# Fitting a nanobody to the helical face of SixA

This site on SixA, a phosphohistidine phosphatase from Flavobacteriales, is chemically mixed: its helices expose isoleucines and alanines among glutamates, glutamines and hydroxyl groups. A binder has to cover the nonpolar patches without leaving their polar neighbours short of hydrogen bonds.

Target sequence: MKELILFRHGKSRWDEQVEDHHRSINDRGIERTTAVAQYLQIHQDLNDYTLYSSTAKRAKQTAEISASIWSKKEIIYDEKLYTFSTSELVKWIKTIPTQNKIILFGHNPCFTHFINTFTDDYLDNLWTSGVAIMQFEQVEWSKLRKGKLKHLVNPKEILI

Starting nanobody: QVQLVESGGGLVQAGGSLRLSCAASGYTSSIILMGWFRQAPGKEREGVAAMLLRSDKPLYADSVKGRFTISRDKGKNTVYLQMDSLKPEDTATYYCAATDARLLGPGGLQWGQGTQVTVSS

Modelled complex:
Amino acid sequence: MKELILFRHGKSRWDEQVEDHHRSINDRGIERTTAVAQYLQIHQDLNDYTLYSSTAKRAKQTAEISASIWSKKEIIYDEKLYTFSTSELVKWIKTIPTQNKIILFGHNPCFTHFINTFTDDYLDNLWTSGVAIMQFEQVEWSKLRKGKLKHLVNPKEILI
Amino acid sequence: QVQLVESGGGLVQAGGSLRLSCAASGYTSSIILMGWFRQAPGKEREGVAAMLLRSDKPLYADSVKGRFTISRDKGKNTVYLQMDSLKPEDTATYYCAATDARLLGPGGLQWGQGTQVTVSS
């Protein structure tokens, strides 16, 4: 049984004079990411999850907040996760060798499209700082097929 | 650096109440989250309640919701955990923890030393 958590980066700043790869999250992104990460810490067993992140600064920041709250010892960064393409994301997931439980910090639209392609659910949009928890029955990531969407975490619902 | 000091633990009968406090001192201006974890012997450490310091929004584990209340002293980096209707399964060492925006990443969570709560049946 494979488990995949998609964690979309926090809301970006647009007032920086930087290339997209270097764009930071804003204060609201920090607060919403903190709330969602703490929600997961309380409501989800995260002990066996391996953390992977896009190298984009906004994804790194989101992963660092989360790793701090979850007391994780490691984040594995991969430049190939800096992608907006669903097909590139699927290729990357299929290369995961042995880990059964994975958290990815990354980007739309590929996160939203992945959920819609690989589950029976439909989303218009996975929110910034939003989380999708999915389960897959295949034994190996290289044989990824449709799975089930177990839970969606909307940062706005946490902050009400 | 941030220092966390817990107090208020002790021995209490089932159905009773305790109030824990955690004071943060040092460089506290960058703390974004303060909260409580607990660890019973032979079990993994688990989150109990947390306070988002910018918005004053609480978060609770399902096992304590309705019985425990997290609050904070306005203008200070002190959080309180009011524990009512205590049960023997609440027996654990309770740890205060803080997330400091300056120290994010693996190993970045700041911990207190813990205070023992024992609930006798």

All structures and binding effects here are computed predictions, not laboratory measurements. Numbering is sequential along each chain, and the parent sequence is the best design so far.

## Round 1: T99F

Against the starting sequence, T99F likely wins on binding. In CDR3, Thr99 touches only target Ile69, whereas the phenyl ring also reaches target Thr34 and Ile65. That wider nonpolar cover plausibly outweighs losses elsewhere, including binder Arg54's salt bridge to target Asp27. Binder Lys57 also gains a hydrogen bond to the backbone of target Ile160. Phe99 is carried forward.

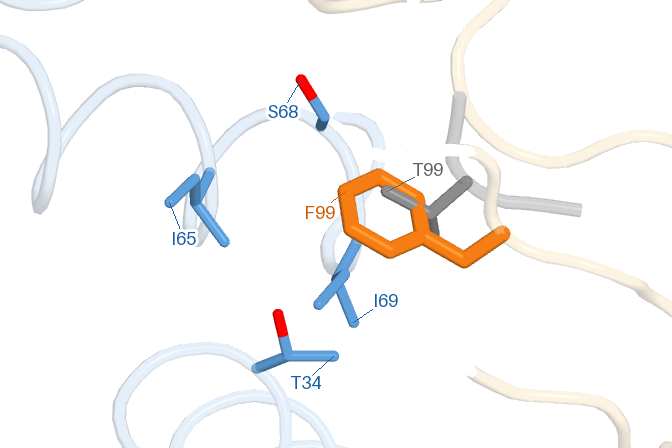
T99F beside target Thr34, Ile65, Ser68 and Ile69, with the old side chain gray, the new one orange and target residues blue. Only one of the repeated predictions is pictured each time, with dashes for its possible hydrogen bonds; the text counts only contacts that most of the models share.

## Round 2: L33V, K57M

L33V with K57M is predicted to make a far poorer binder than the parent sequence. In the parent, Leu33 rests on target Thr34 and Gln38, and Lys57 lies along target Leu159 and Ile160. Valine has less reach, and methionine cannot supply lysine's hydrogen bond. Either could matter, but the variant has no reliable placement to inspect.

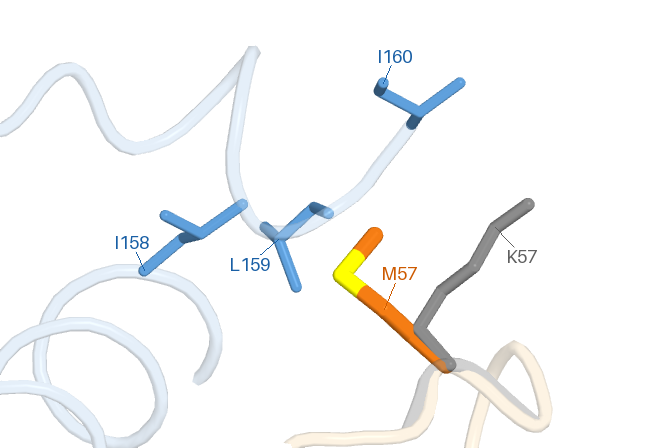
K57M overlaid on the parent's pose, beside target Ile158, Leu159 and Ile160.

## Round 3: L59F, F99Y

L59F and F99Y together produce much weaker predicted binding. The parent's Leu59, in CDR2, sits against target Gln38 and Tyr39, where a ring may fit badly. Tyrosine at 99 would bring a hydroxyl near the target's isoleucines. The modelled complex is too uncertain to test either idea.

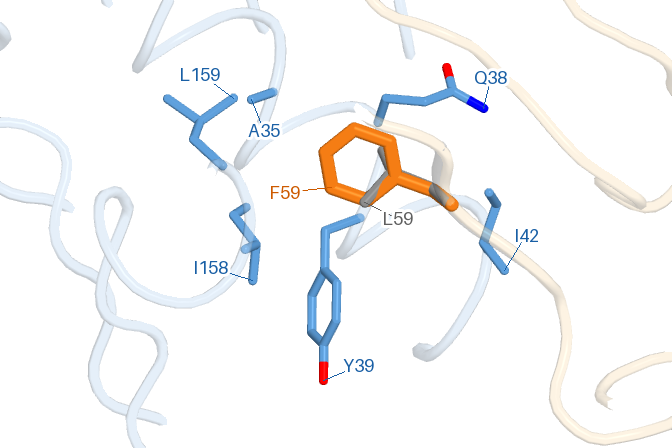
L59F overlaid on the parent's pose, near target Gln38, Tyr39 and Ile42.

## Round 4: L33F, K57R, L109Q

What L33F, K57R and L109Q do to predicted binding is reduce it sharply. They enlarge the side chains facing target Gln38 and Leu159, and replace the CDR3 leucine on target Ile69 with a polar amide. No dependable docking emerges, so the blame cannot be divided.

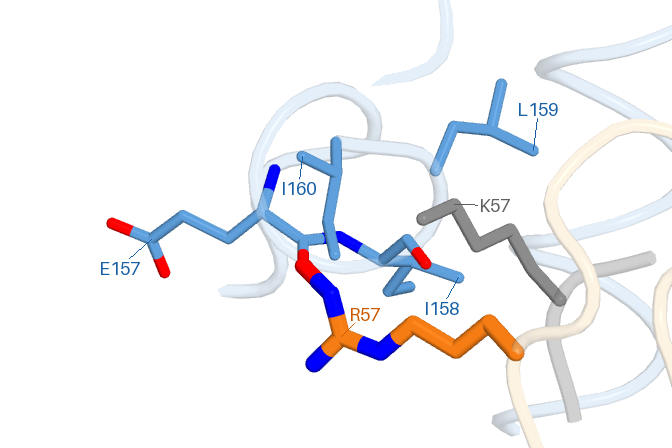
K57R beside target Glu157, Ile158, Leu159 and Ile160.

## Round 5: R54I, L59F, L104H

Against the parent sequence, the R54I, L59F, L104H variant likely loses heavily on binding. It removes a positive charge beside target Glu31, again enlarges binder Leu59, and puts a polar ring where Leu104 meets target Glu64 and Ile65. Each is a plausible cost, though the new contacts are unresolved.

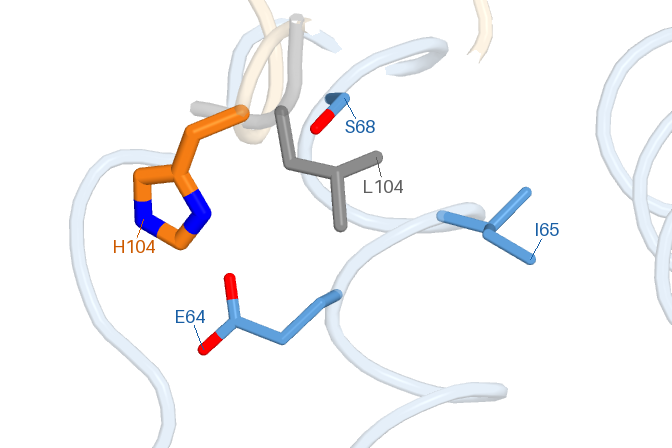
L104H overlaid on the parent's pose, beside target Glu64, Ile65 and Ser68.

## Round 6: L59Y

L59Y alone is predicted to leave the nanobody a far poorer binder. Leucine nestles against target Gln38 and Tyr39, but with tyrosine the nanobody finds no convincing position. I infer that this spot suits leucine's size and shape, which may also bear on the L59F variants.

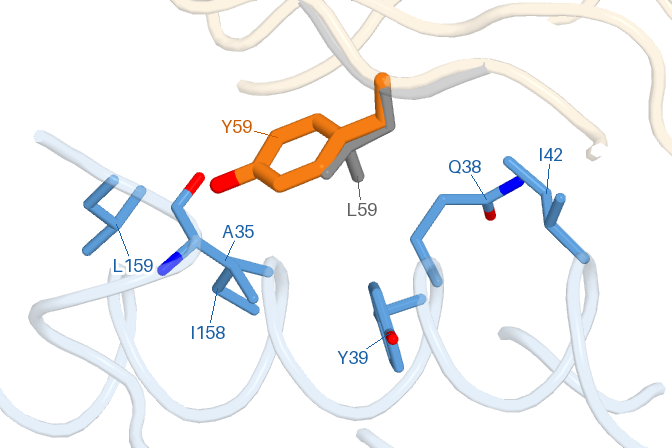
L59Y overlaid on the parent's pose, near target Gln38, Tyr39 and Ile42.

## Round 7: L109Q

L109Q produces weaker predicted binding. Leucine's contact with target Ile69 gives way to hydrogen bonds from the backbones of binder Gln109 and Gly108 to target Ser68, while binder Leu104 leaves target Glu64. In this background, the new bonds apparently do not repay the lost packing. The parent still carries only T99F.

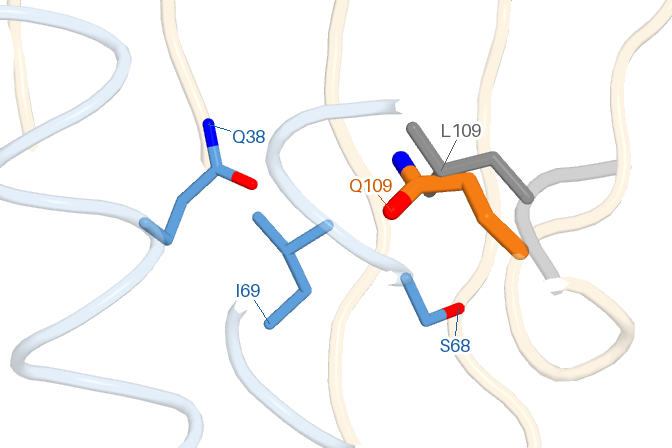
L109Q beside target Gln38, Ser68 and Ile69.

## Round 8: A101T, R102K

What A101T with R102K does to predicted binding is improve it. Binder residue 101 only grazes target Ile30 before and after, and residue 102 has no lasting partner in either form. A few contacts elsewhere disappear, including binder Lys57's hydrogen bond, so the contacts do not explain the gain. Both CDR3 mutations join the parent sequence.

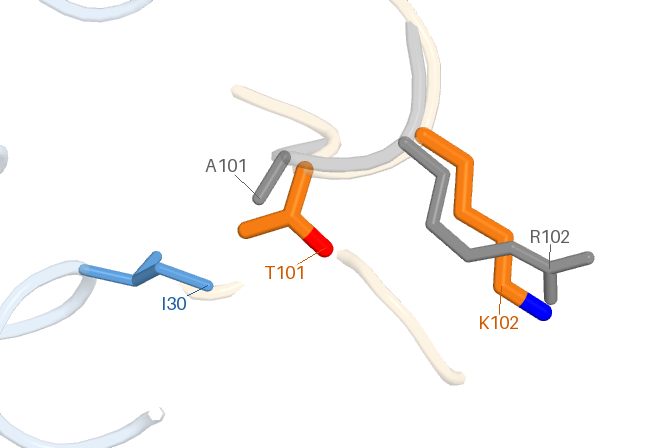
A101T and R102K with target Ile30.

## Round 9: L52F, K57R

Against the new parent, L52F with K57R likely loses badly on binding. The parent's Leu52 sits on target Ala35, and its Lys57 follows the target's tail from Ile158 to Ile160. Bulkier groups may crowd these CDR2 contacts, but without a trustworthy complex that remains a guess.

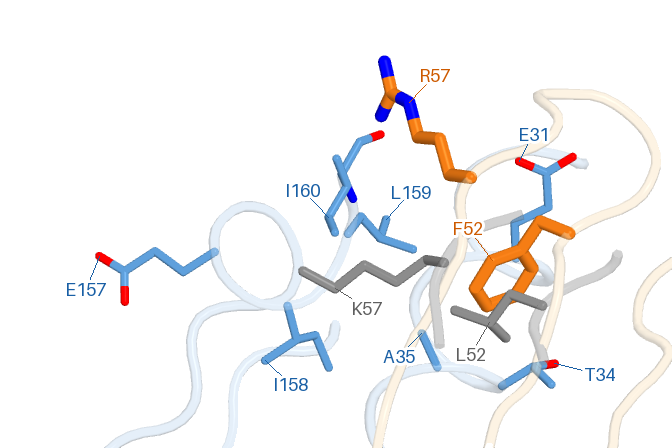
L52F and K57R with target Glu31, Thr34, Ala35 and Glu157 through Ile160.

## Round 10: L52Q, R54Y, L109V

L52Q, R54Y and L109V are predicted to make a much poorer binder. They put an amide opposite target Ala35, remove the positive charge beside target Glu31 and shorten the side chain on target Ile69. The variant cannot be placed securely, and the effects are inseparable.

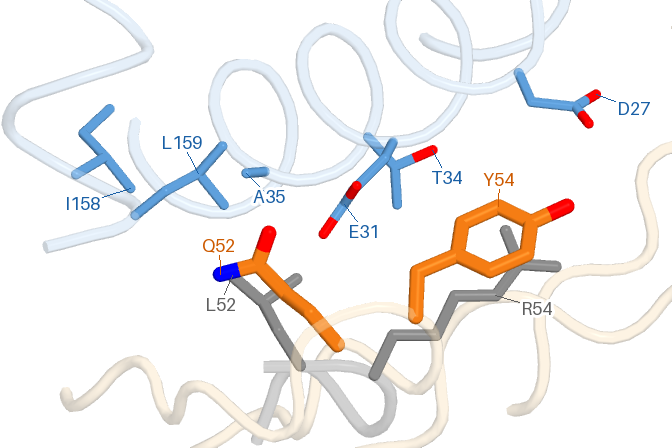
L52Q and R54Y near target Asp27, Glu31, Thr34 and Ala35.

## Round 11: F99T

The reversion F99T produces far weaker predicted binding. The parent's Phe99 spans target Thr34, Ile65, Ser68 and Ile69, and with threonine no clear binding mode remains. This parent seems to depend on the ring's broad coverage.

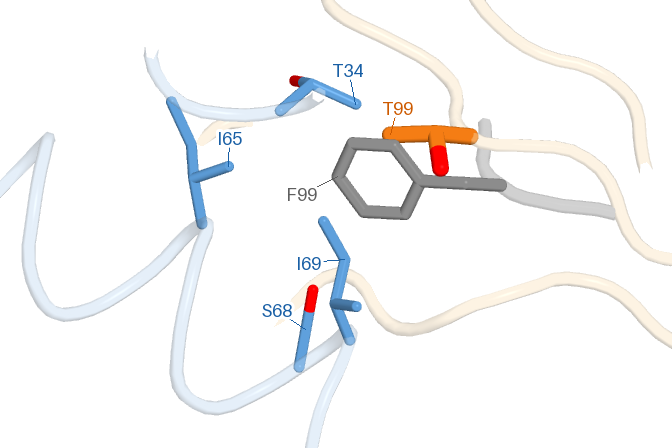
F99T beside target Thr34, Ile65, Ser68 and Ile69.

## Round 12: D56G

What D56G does to predicted binding is essentially nothing. Neither aspartate nor glycine at this CDR2 position engages the target consistently, which probably explains the tolerance. Neighbouring contacts shift a little, and the parent keeps Asp56.

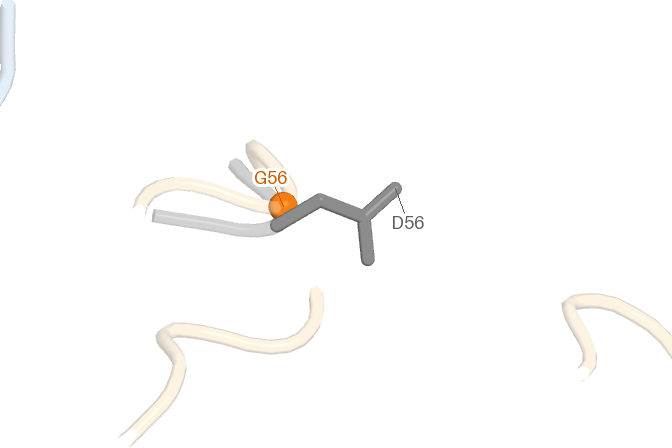
D56G, with no target residue close enough to draw.

## Round 13: I32S, L59V, T101F

Against the parent sequence, the I32S, L59V, T101F variant likely loses on binding by a wide margin. It trims the side chains resting on target Thr34, Gln38 and Tyr39, and adds a ring near target Ile30. Lost packing is a reasonable suspicion, but the variant's orientation is unsettled and no mutation is isolated.

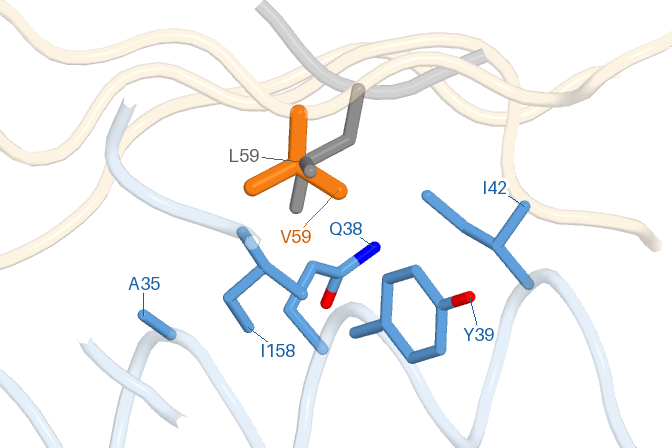
L59V near target Ala35, Gln38, Tyr39 and Ile42.

## Round 14: P58E, F99T, L109Q

P58E, F99T and L109Q together are predicted to leave the nanobody a better binder. Thr99 keeps only target Ile69, and residue 109 moves from that isoleucine to target Ser68. Meanwhile binder Leu33 regains target Ile69, and binder Leu52 spreads onto target Glu31 and Thr34. Binder residue 58 has no stable target contact before or after.

F99T and L109Q each lost when tried alone, so context evidently matters. Replacing proline might let CDR2 settle differently, but P58E is never tested by itself and the credit belongs to the combination. All three are carried forward.

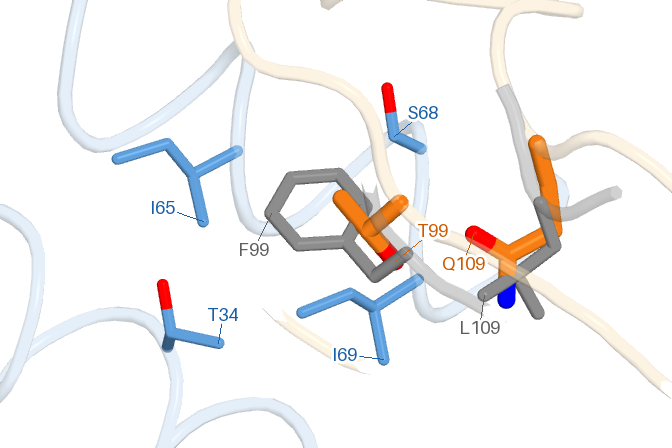
F99T and L109Q beside target Thr34, Ile65, Ser68 and Ile69.

## Round 15: L52N

L52N produces much weaker predicted binding. The parent's Leu52 covers target Glu31, Thr34 and Ala35, and the shorter, polar asparagine yields no credible complex. A need for an aliphatic side chain of leucine's size would fit this and the earlier variants containing L52F or L52Q.

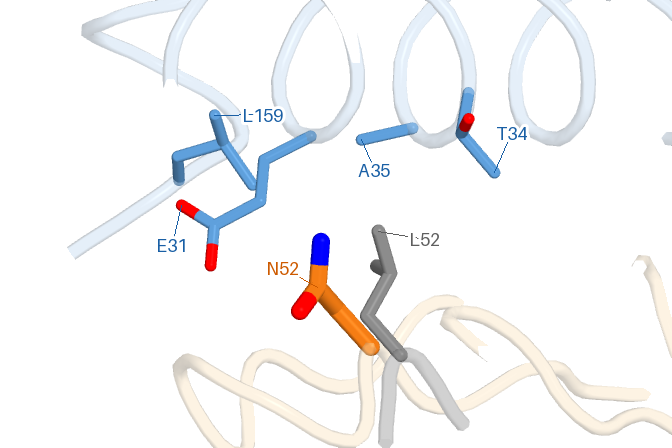
L52N beside target Glu31, Thr34, Ala35 and Leu159.

## What this target wants

The best design comes from round 14. It carries P58E, A101T, R102K and L109Q, has a confidently modelled interface, and is predicted to bind far better than the start.

Final sequence: QVQLVESGGGLVQAGGSLRLSCAASGYTSSIILMGWFRQAPGKEREGVAAMLLRSDKELYADSVKGRFTISRDKGKNTVYLQMDSLKPEDTATYYCAATDTKLLGPGGQQWGQGTQVTVSS

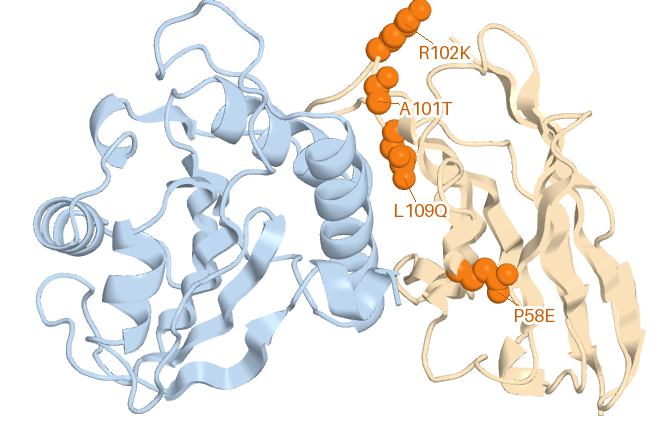
The final complex, with the target pale blue, the binder pale orange and side chains that differ from the start as orange spheres.

The predictions favor medium-sized aliphatic side chains along the target helix from Glu31 to Gln38, supplied by binder Ile32, Leu33, Leu52 and Leu59. The evidence is clearest at 52 and 59, where single mutations are very costly. Binder Ser55 and Lys57 add hydrogen bonds to target Glu31 and the Ile158 backbone, respectively. In CDR3, Leu104, Gly105 and Pro106 hold the target's neighbouring helix and loop, between Glu64 and Ile75, though none is tested alone.

Near target Ser68 and Ile69, the predictions favor matched sets: binder Phe99 with Leu109 or, better, Thr99 with Gln109 and Glu58. They disfavor making either the 99 or the 109 swap alone, asparagine at 52 and tyrosine at 59. Every combination that replaces binder Leu33, Arg54 or Lys57 also fares badly, so the cautious reading is to keep that leucine and both positive charges.